The binder covers a mostly helical face of a MerR family regulatory protein from an unclassified Caudoviricetes virus. This surface is rich in lysine and arginine, with a leucine, a tyrosine and a tryptophan among them and small polar residues along one edge. Nothing here was measured, and every structure and outcome is a computed prediction.

Target sequence, possibly a single domain: MEKNSKTFVGTIEAARLTGLSPNTVRSYLRKKLFPAPEVVIDHGDGHRTFGWAADTVTEWRDARHKKK

Starting nanobody: DVQLVESGGGLVQPGGSLRLSCAASGDTSRIIIMGWYRQAPGKQRELVATITFDGITYYADSVKGRFTISRDNAKNTVYLQMNSLRPEDTAVYYCNADLENRDEPAREYWGQGTLVTVSS

Backbone model:
């Protein structure tokens, strides 16, 4: 039976998809150089987890490649 | 440590142009992002433009089409070409650099700032 949930990739998988380190992805995000997260999971302790659709990340990667 | 030195600020009339430079020295091999922020009197510091070492850029909406950030990686220098300047662009402009850090958030470094005044 198919589940009615959406799948988002976190920072580590976004880094893998783009060939960047996770810390570079975090730096790019802070400086508006990476797509804004589509999902934010608030853990209630000040820690937040960010998520993106995989296509958002790969489309950004492909556009970045064209600018080179 | 990285040291950042800005230059190119000054007084210019509305509609004029200025080019800011920021030269980085020290442990520059780890720089992944450079950029420009500005702070007008009584206002919060705001992001103006950023650039990755491989040329990906961001511009604040207020400066798009008027400002261009560029870099010379061989000289570890970034430039901000500011055209069609307006009085609201008046601020101290700060150079900023982010260095790669495998185990912690990127370490940020700041220049001392250069004043840009746009006035008749």
């Amino acid at each position: 039976m198919e589940k009615n949930s959406k799948t988002f990739v976190g920072t580590i998988e976004a880094a893998r998809l783009t060939g960047l380190s996770p810390n570079t992805v975090r730096s790019y995000l802070r400086k508006k150089l990476f797509p804004a997260p589509e999902v934010v999971i608030d853990h209630g302790d000040g820690h937040r987890t960010f998520g993106w659709a995989a296509d958002t990340v790969t489309e950004w990667r492909d556009a970045r490649h064209k600018k080179k | 440590d990285v040291q950042l030195v800005e230059s190119g600020g000054g007084l210019v009339q509305p509609g004029g142009s200025l080019r800011l430079s920021c030269a980085a020295s020290g442990d520059t091999s780890r720089i992944i992002i450079m950029g420009w922020y500005r702070q007008a009197p009584g206002k919060q510091r705001e992001l103006v433009a950023t650039i990755t070492f491989d040329g990906i850029t961001y511009y604040a909406d207020s400066v798009k089409g008027r400002f261009t950030i560029s870099r010379d990686n061989a000289k570890n220098t970034v430039y901000l070409q500011m055209n069609s300047l307006r009085p609201e662009d008046t601020a101290v402009y700060y150079c900023n650099a982010d260095l790669e850090n495998r185990d912690e958030p990127a370490r940020e470094y700041w220049g001392q700032g250069t004043l840009v005044t746009v006035s008749s």

Numbering runs sequentially along each chain and follows no antibody scheme. Mutations are always in the binder, and each step is compared with the parent, the best design up to that point.

At the start, the binder's CDR1 residue Ile33 lies against target Ser27, Tyr28, Lys31 and Leu33. In CDR2, Asp54 pairs with target Arg64, while CDR3 residues Asp98 and Glu108 form salt bridges with target Arg30 and Lys31.

## Step 1: CDR2 and CDR3

Together, D54E, I56A, N101Q and R102H leave predicted binding about the same, so the parent stays. Glu54 keeps the salt bridge to target Arg64 but loses contact with Lys68. Ala56 gives up isoleucine's contact with Arg64 and only grazes target Leu33. In CDR3, backbone hydrogen bonds to target Asn23 give way to one between Gln101 and target Ser21.

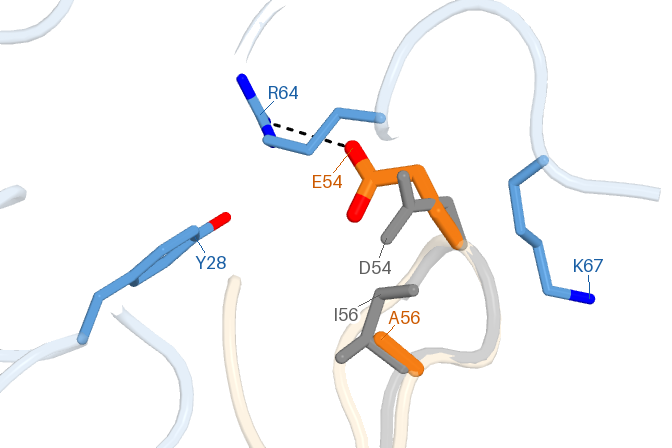
D54E and I56A near target Tyr28, Arg64 and Lys67, with the old binder laid onto the new pose, old side chains gray, new ones orange and target residues blue. These views use one predicted model apiece and draw its polar contacts as dashes; the text follows the consensus of the predictions, so the two can differ.

## Step 2: Position 56

I56L is predicted to strengthen binding and is carried forward. Isoleucine rested against target Arg64, whereas leucine settles against target Leu33 and Trp60. Branching one carbon farther from the backbone probably lets it reach this hydrophobic patch.

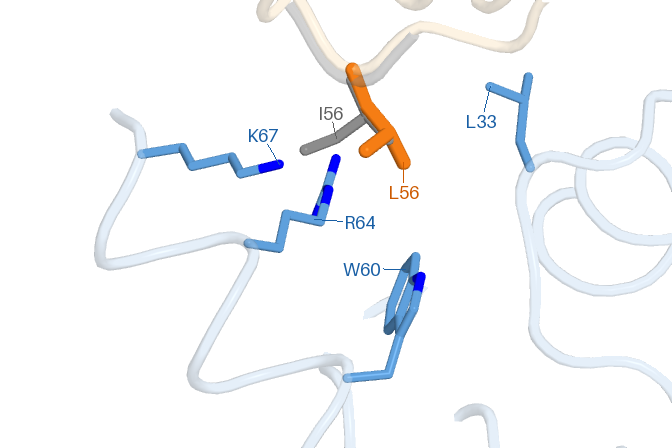
I56L with target Leu33, Trp60, Arg64 and Lys67.

## Step 3: Position 104

E104R makes no appreciable difference to the modelled interface and is set aside. Both residues hydrogen-bond to target Asn23 through the binder's backbone, which may be why reversing the charge matters so little.

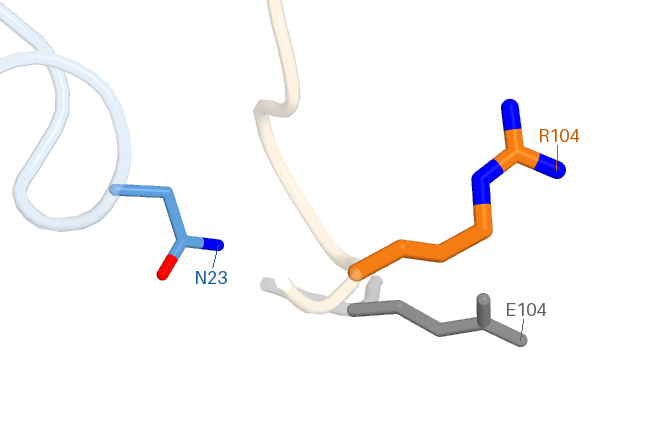
E104R beside target Asn23.

## Step 4: Along CDR2

With D54S, L56E, T57I and Y58H, the modelled interface deteriorates, and the parent is retained. Ser54 offers target Arg64 a hydrogen bond in place of aspartate's salt bridges to Arg64 and Lys68. Glu56 pairs with Arg64 and still touches Trp60, but leaves Leu33. His58 stays against target Lys32, and Ile57 remains peripheral. The new salt bridge may not repay the lost ionic and hydrophobic contacts, though no single mutation can be blamed.

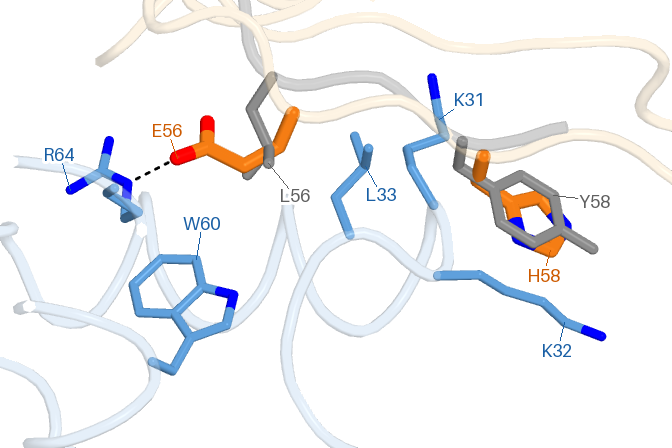
L56E and Y58H with target Lys31, Lys32, Leu33, Trp60 and Arg64.

## Step 5: Acidic residues of CDR3

D98A, E100Q and E104Y are predicted to weaken binding greatly and are discarded. The variant cannot be placed reliably on the target, so its contacts are unknown. Losing Asp98's salt bridges to target Arg30 and Lys31 is the likeliest cause, since Glu100 made only glancing contact and Glu104 bonded through its backbone.

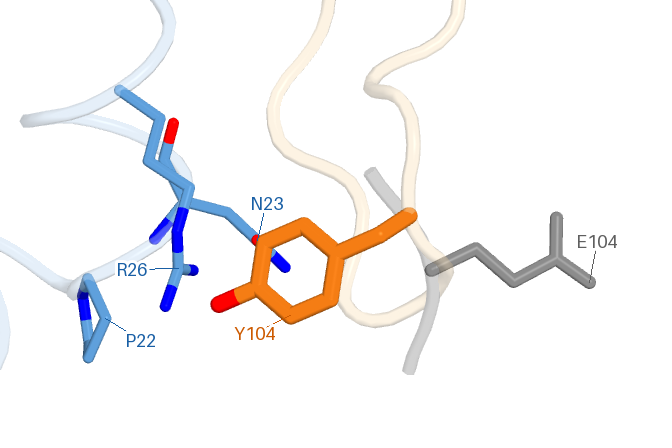
E104Y near target Pro22, Asn23 and Arg26, with the variant laid onto the parent's pose.

## Step 6: Positions 56, 58, 101 and 102

The modelled interface deteriorates sharply under L56I, Y58N, N101D and R102E, leaving the parent in place. No dependable pose emerges. The set undoes step 2, replaces the ring that lay against target Lys32 and adds negative charge near target Asn23. Their shares cannot be separated, but extra acid is evidently no guarantee of success on this basic surface.

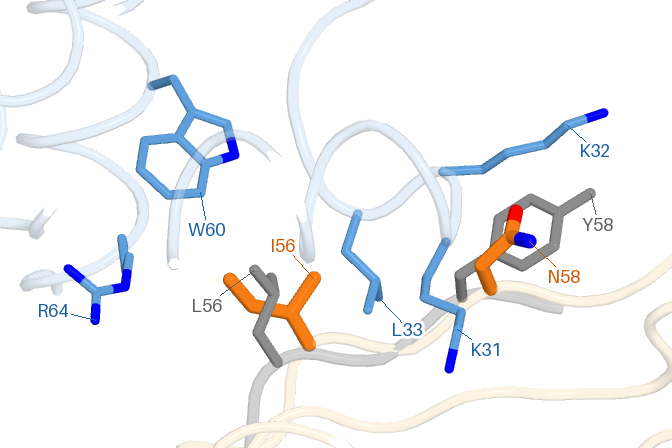
L56I and Y58N with target Lys31, Lys32, Leu33, Trp60 and Arg64.

## Step 7: Position 100

Predicted binding holds steady with E100Y, and the parent is unchanged. Like the glutamate, the tyrosine only brushes target Ser21 and Thr24, suggesting that neither charge nor ring finds much to engage.

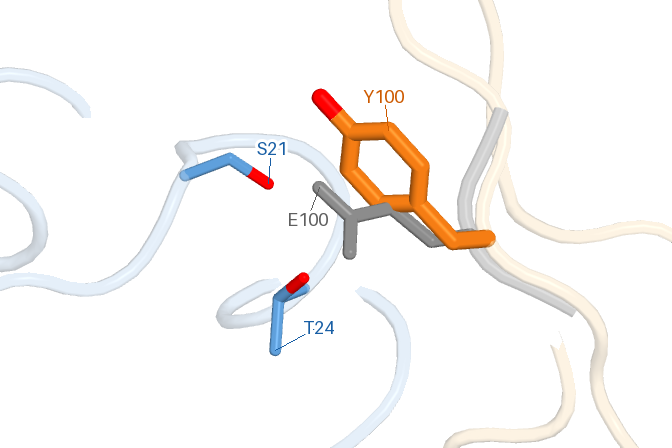
E100Y near target Ser21 and Thr24.

## Step 8: All three CDRs

Combining I33D, L56I and N101E is predicted to weaken binding severely, and the variant is dropped. Its position on the target is uncertain. I33D is a natural suspect, because it puts a charge where isoleucine covered target Tyr28 and Leu33. However, this step also shares L56I and an acidic residue 101 with step 6.

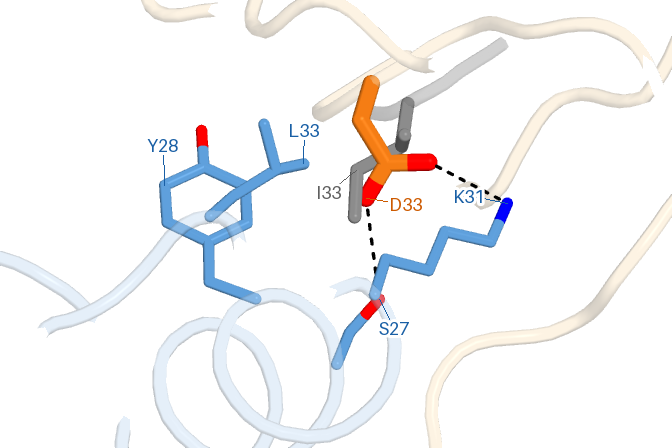
I33D with target Ser27, Tyr28, Lys31 and Leu33.

## Step 9: Positions 50, 58 and 104

T50A, Y58S and E104R improve the modelled interface, and this design becomes the parent. Ala50 loses threonine's hydrogen bond to the backbone of target Lys31, but Ser58 takes it over, keeping contact with target Lys32 and adding Leu33. The smaller pair may let this target loop sit closer. Arg104 has no steady contact here and made little difference alone, which points toward the CDR2 pair without distinguishing its members.

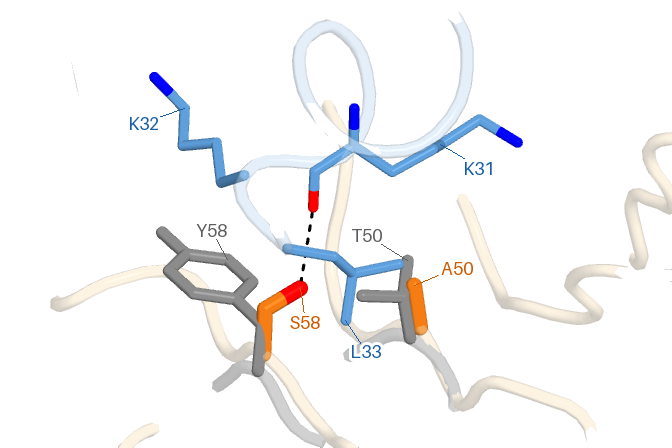
Y58S and T50A with target Lys31, Lys32 and Leu33.

## Step 10: Positions 57, 102 and 107

T57Q, R102K and R107K have no clear effect on predicted binding and are not kept. All sit at the margins: residue 57 skims target Leu33 before and after, Lys102 lightly touches target Ser21 and Asn23, and residue 107 has no lasting partner.

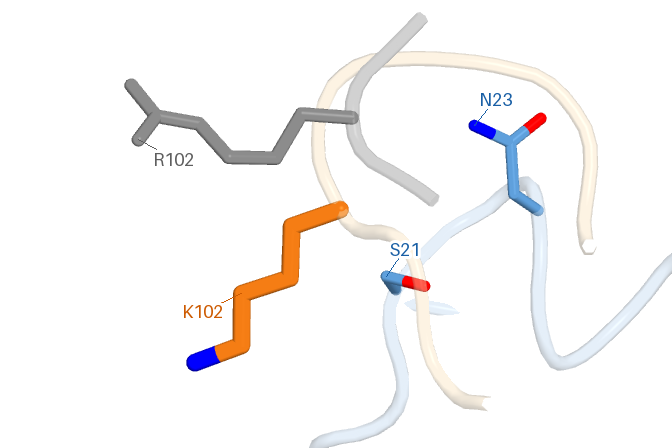
R102K near target Ser21 and Asn23.

## Step 11: Positions 50, 58 and 108

A50T, S58Y and E108D are predicted to weaken binding, so the parent stands. Thr50 reclaims the hydrogen bond to the backbone of target Lys31, while Tyr58 touches only Lys32. Asp108 keeps the salt bridges to target Arg30 and Lys31 but no longer nestles against Arg30. The result fits a preference for Ala50 with Ser58, although the shorter acid may contribute.

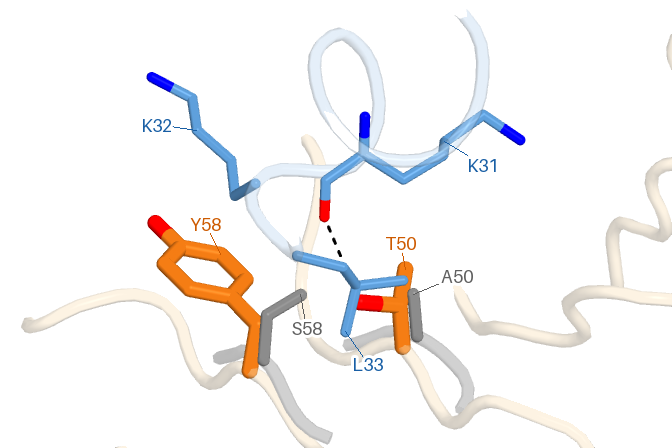
S58Y and A50T with target Lys31, Lys32 and Leu33.

## Step 12: Positions 50, 54, 58 and 101

A50G, D54N, S58Y and N101V cause a large deterioration in the modelled interface and are rejected. Neither Gly50 nor Tyr58 hydrogen-bonds to the backbone of target Lys31. Neutral Asn54 loses the salt bridge to target Arg64, and Val101 loses the backbone bond to target Asn23. These losses plausibly add up.

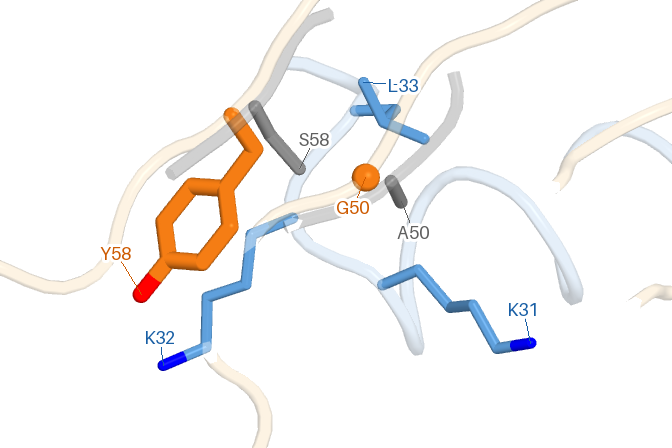
S58Y and A50G with target Lys31, Lys32 and Leu33.

## Step 13: Positions 50, 54 and 103

Binding is predicted to weaken with A50S, D54F and D103N, and none is adopted. Phe54 leans on target Tyr28 and Arg64 but cannot form aspartate's salt bridge, a plausible cost. Ser50 takes the hydrogen bond to the backbone of target Lys31, and Ser58 shifts to that of Lys32. Asn103 loses a faint contact with target Asn23.

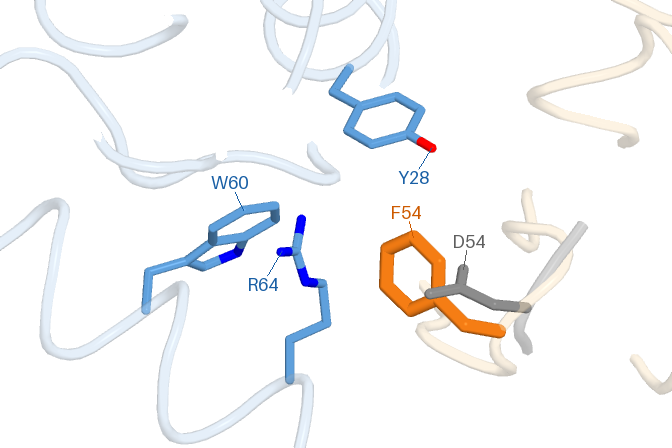
D54F with target Tyr28, Trp60 and Arg64.

## Step 14: Position 101

N101L leaves the modelled interface about as good as before, and the parent remains. The backbone hydrogen bond to target Asn23 disappears with no steady replacement. That bond therefore seems dispensable, and its loss is unlikely to explain step 12.

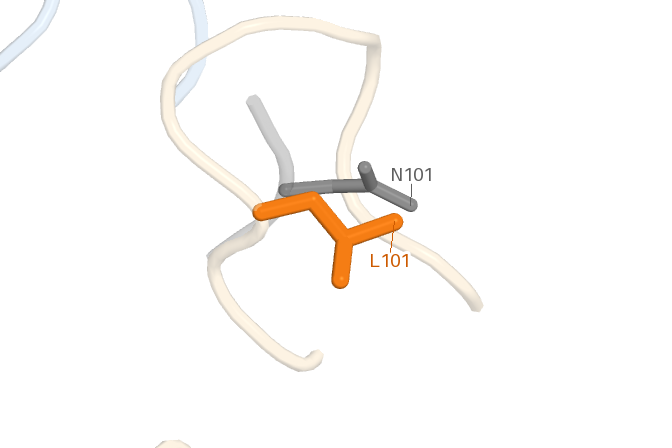
N101L, with no target residue close enough to be drawn.

## Step 15: Position 107

Predicted binding is essentially unchanged by R107K alone, which is not retained. The swap preserves the positive charge, and neither side chain makes sustained contact with the target.

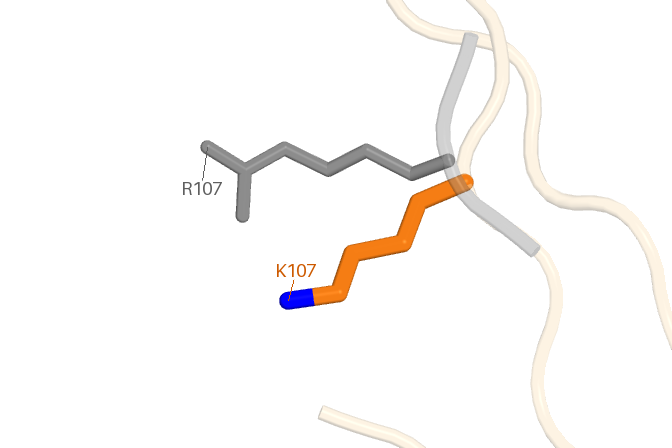
R107K, with no target residue near enough to show.

## Step 16: Position 33

I33W is predicted to weaken binding drastically, so isoleucine stays. Tryptophan still contacts target Tyr28, Lys31 and Leu33 and hydrogen-bonds to Ser27, while binder Ile32 and Tyr37 gain contacts. Yet binder Leu56 parts from target Leu33, and Asp98 loses its salt bridge to target Lys31. The bulky ring appears to shift the binder, disrupting interactions worth more than those it adds.

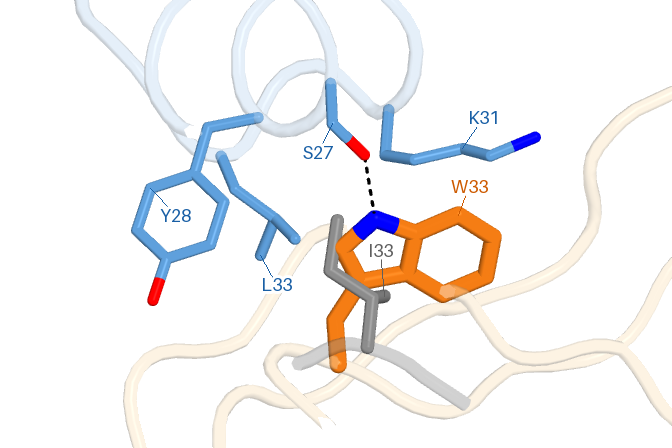
I33W with target Ser27, Tyr28, Lys31 and Leu33.

## Step 17: Positions 53, 100, 101 and 107

With F53D, E100Y, N101L and R107K, the modelled interface improves, giving a new parent. The contacts do not explain why. Asp53, like phenylalanine, only grazes target Tyr28 and Arg64, Tyr100 stays marginal, and Leu101 and Lys107 have no steady partners. The three CDR3 mutations each did little alone, so attraction between Asp53 and the basic surface is a possibility, but F53D is never tested separately.

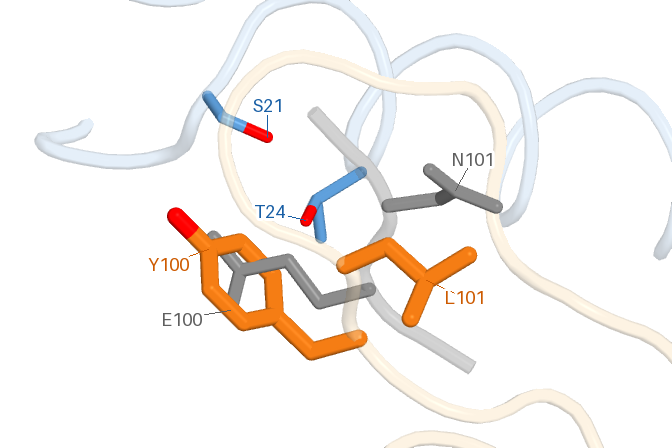
E100Y and N101L near target Ser21 and Thr24.

## What the predictions favor

The best design overall comes from step 17 and carries T50A, F53D, I56L, Y58S, E100Y, N101L, E104R and R107K. Its interface is modelled with confidence, and it is predicted to bind far more strongly than the starting nanobody.

Final sequence: DVQLVESGGGLVQPGGSLRLSCAASGDTSRIIIMGWYRQAPGKQRELVAAITDDGLTSYADSVKGRFTISRDNAKNTVYLQMNSLRPEDTAVYYCNADLYLRDRPAKEYWGQGTLVTVSS

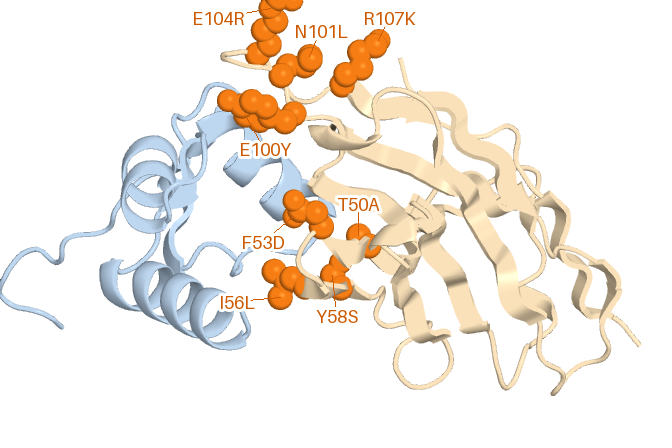
The whole final complex, with the target pale blue, the binder pale orange and side chains that differ from the start as orange spheres.

The predictions favor medium-sized aliphatic side chains over the target's hydrophobic patch: Ile33 against target Tyr28 and Leu33, and Leu56 against target Leu33 and Trp60. These two positions have the clearest evidence from single mutations. Beside the target's Lys31 to Leu33 stretch, the favored pair is small, with Ala50 leaving room and Ser58 bonding to the backbone.

Around this core, the modelled interface relies on well-placed acids. Binder Asp54 meets target Arg64 and Lys68, while Asp98 and Glu108 meet target Arg30 and Lys31, with binder Asn96 and Tyr37 also holding Lys31. Binder positions 100, 101, 104 and 107 each tolerate the single substitution tried there.

The clearest thing to avoid is a residue as bulky as tryptophan at binder position 33. On the less direct evidence of combined mutations, the predictions also disfavor removing the negative charge at 54 or 98, placing acids at 33, 56 or 101, and leaving the backbone of target Lys31 without a hydrogen-bond partner.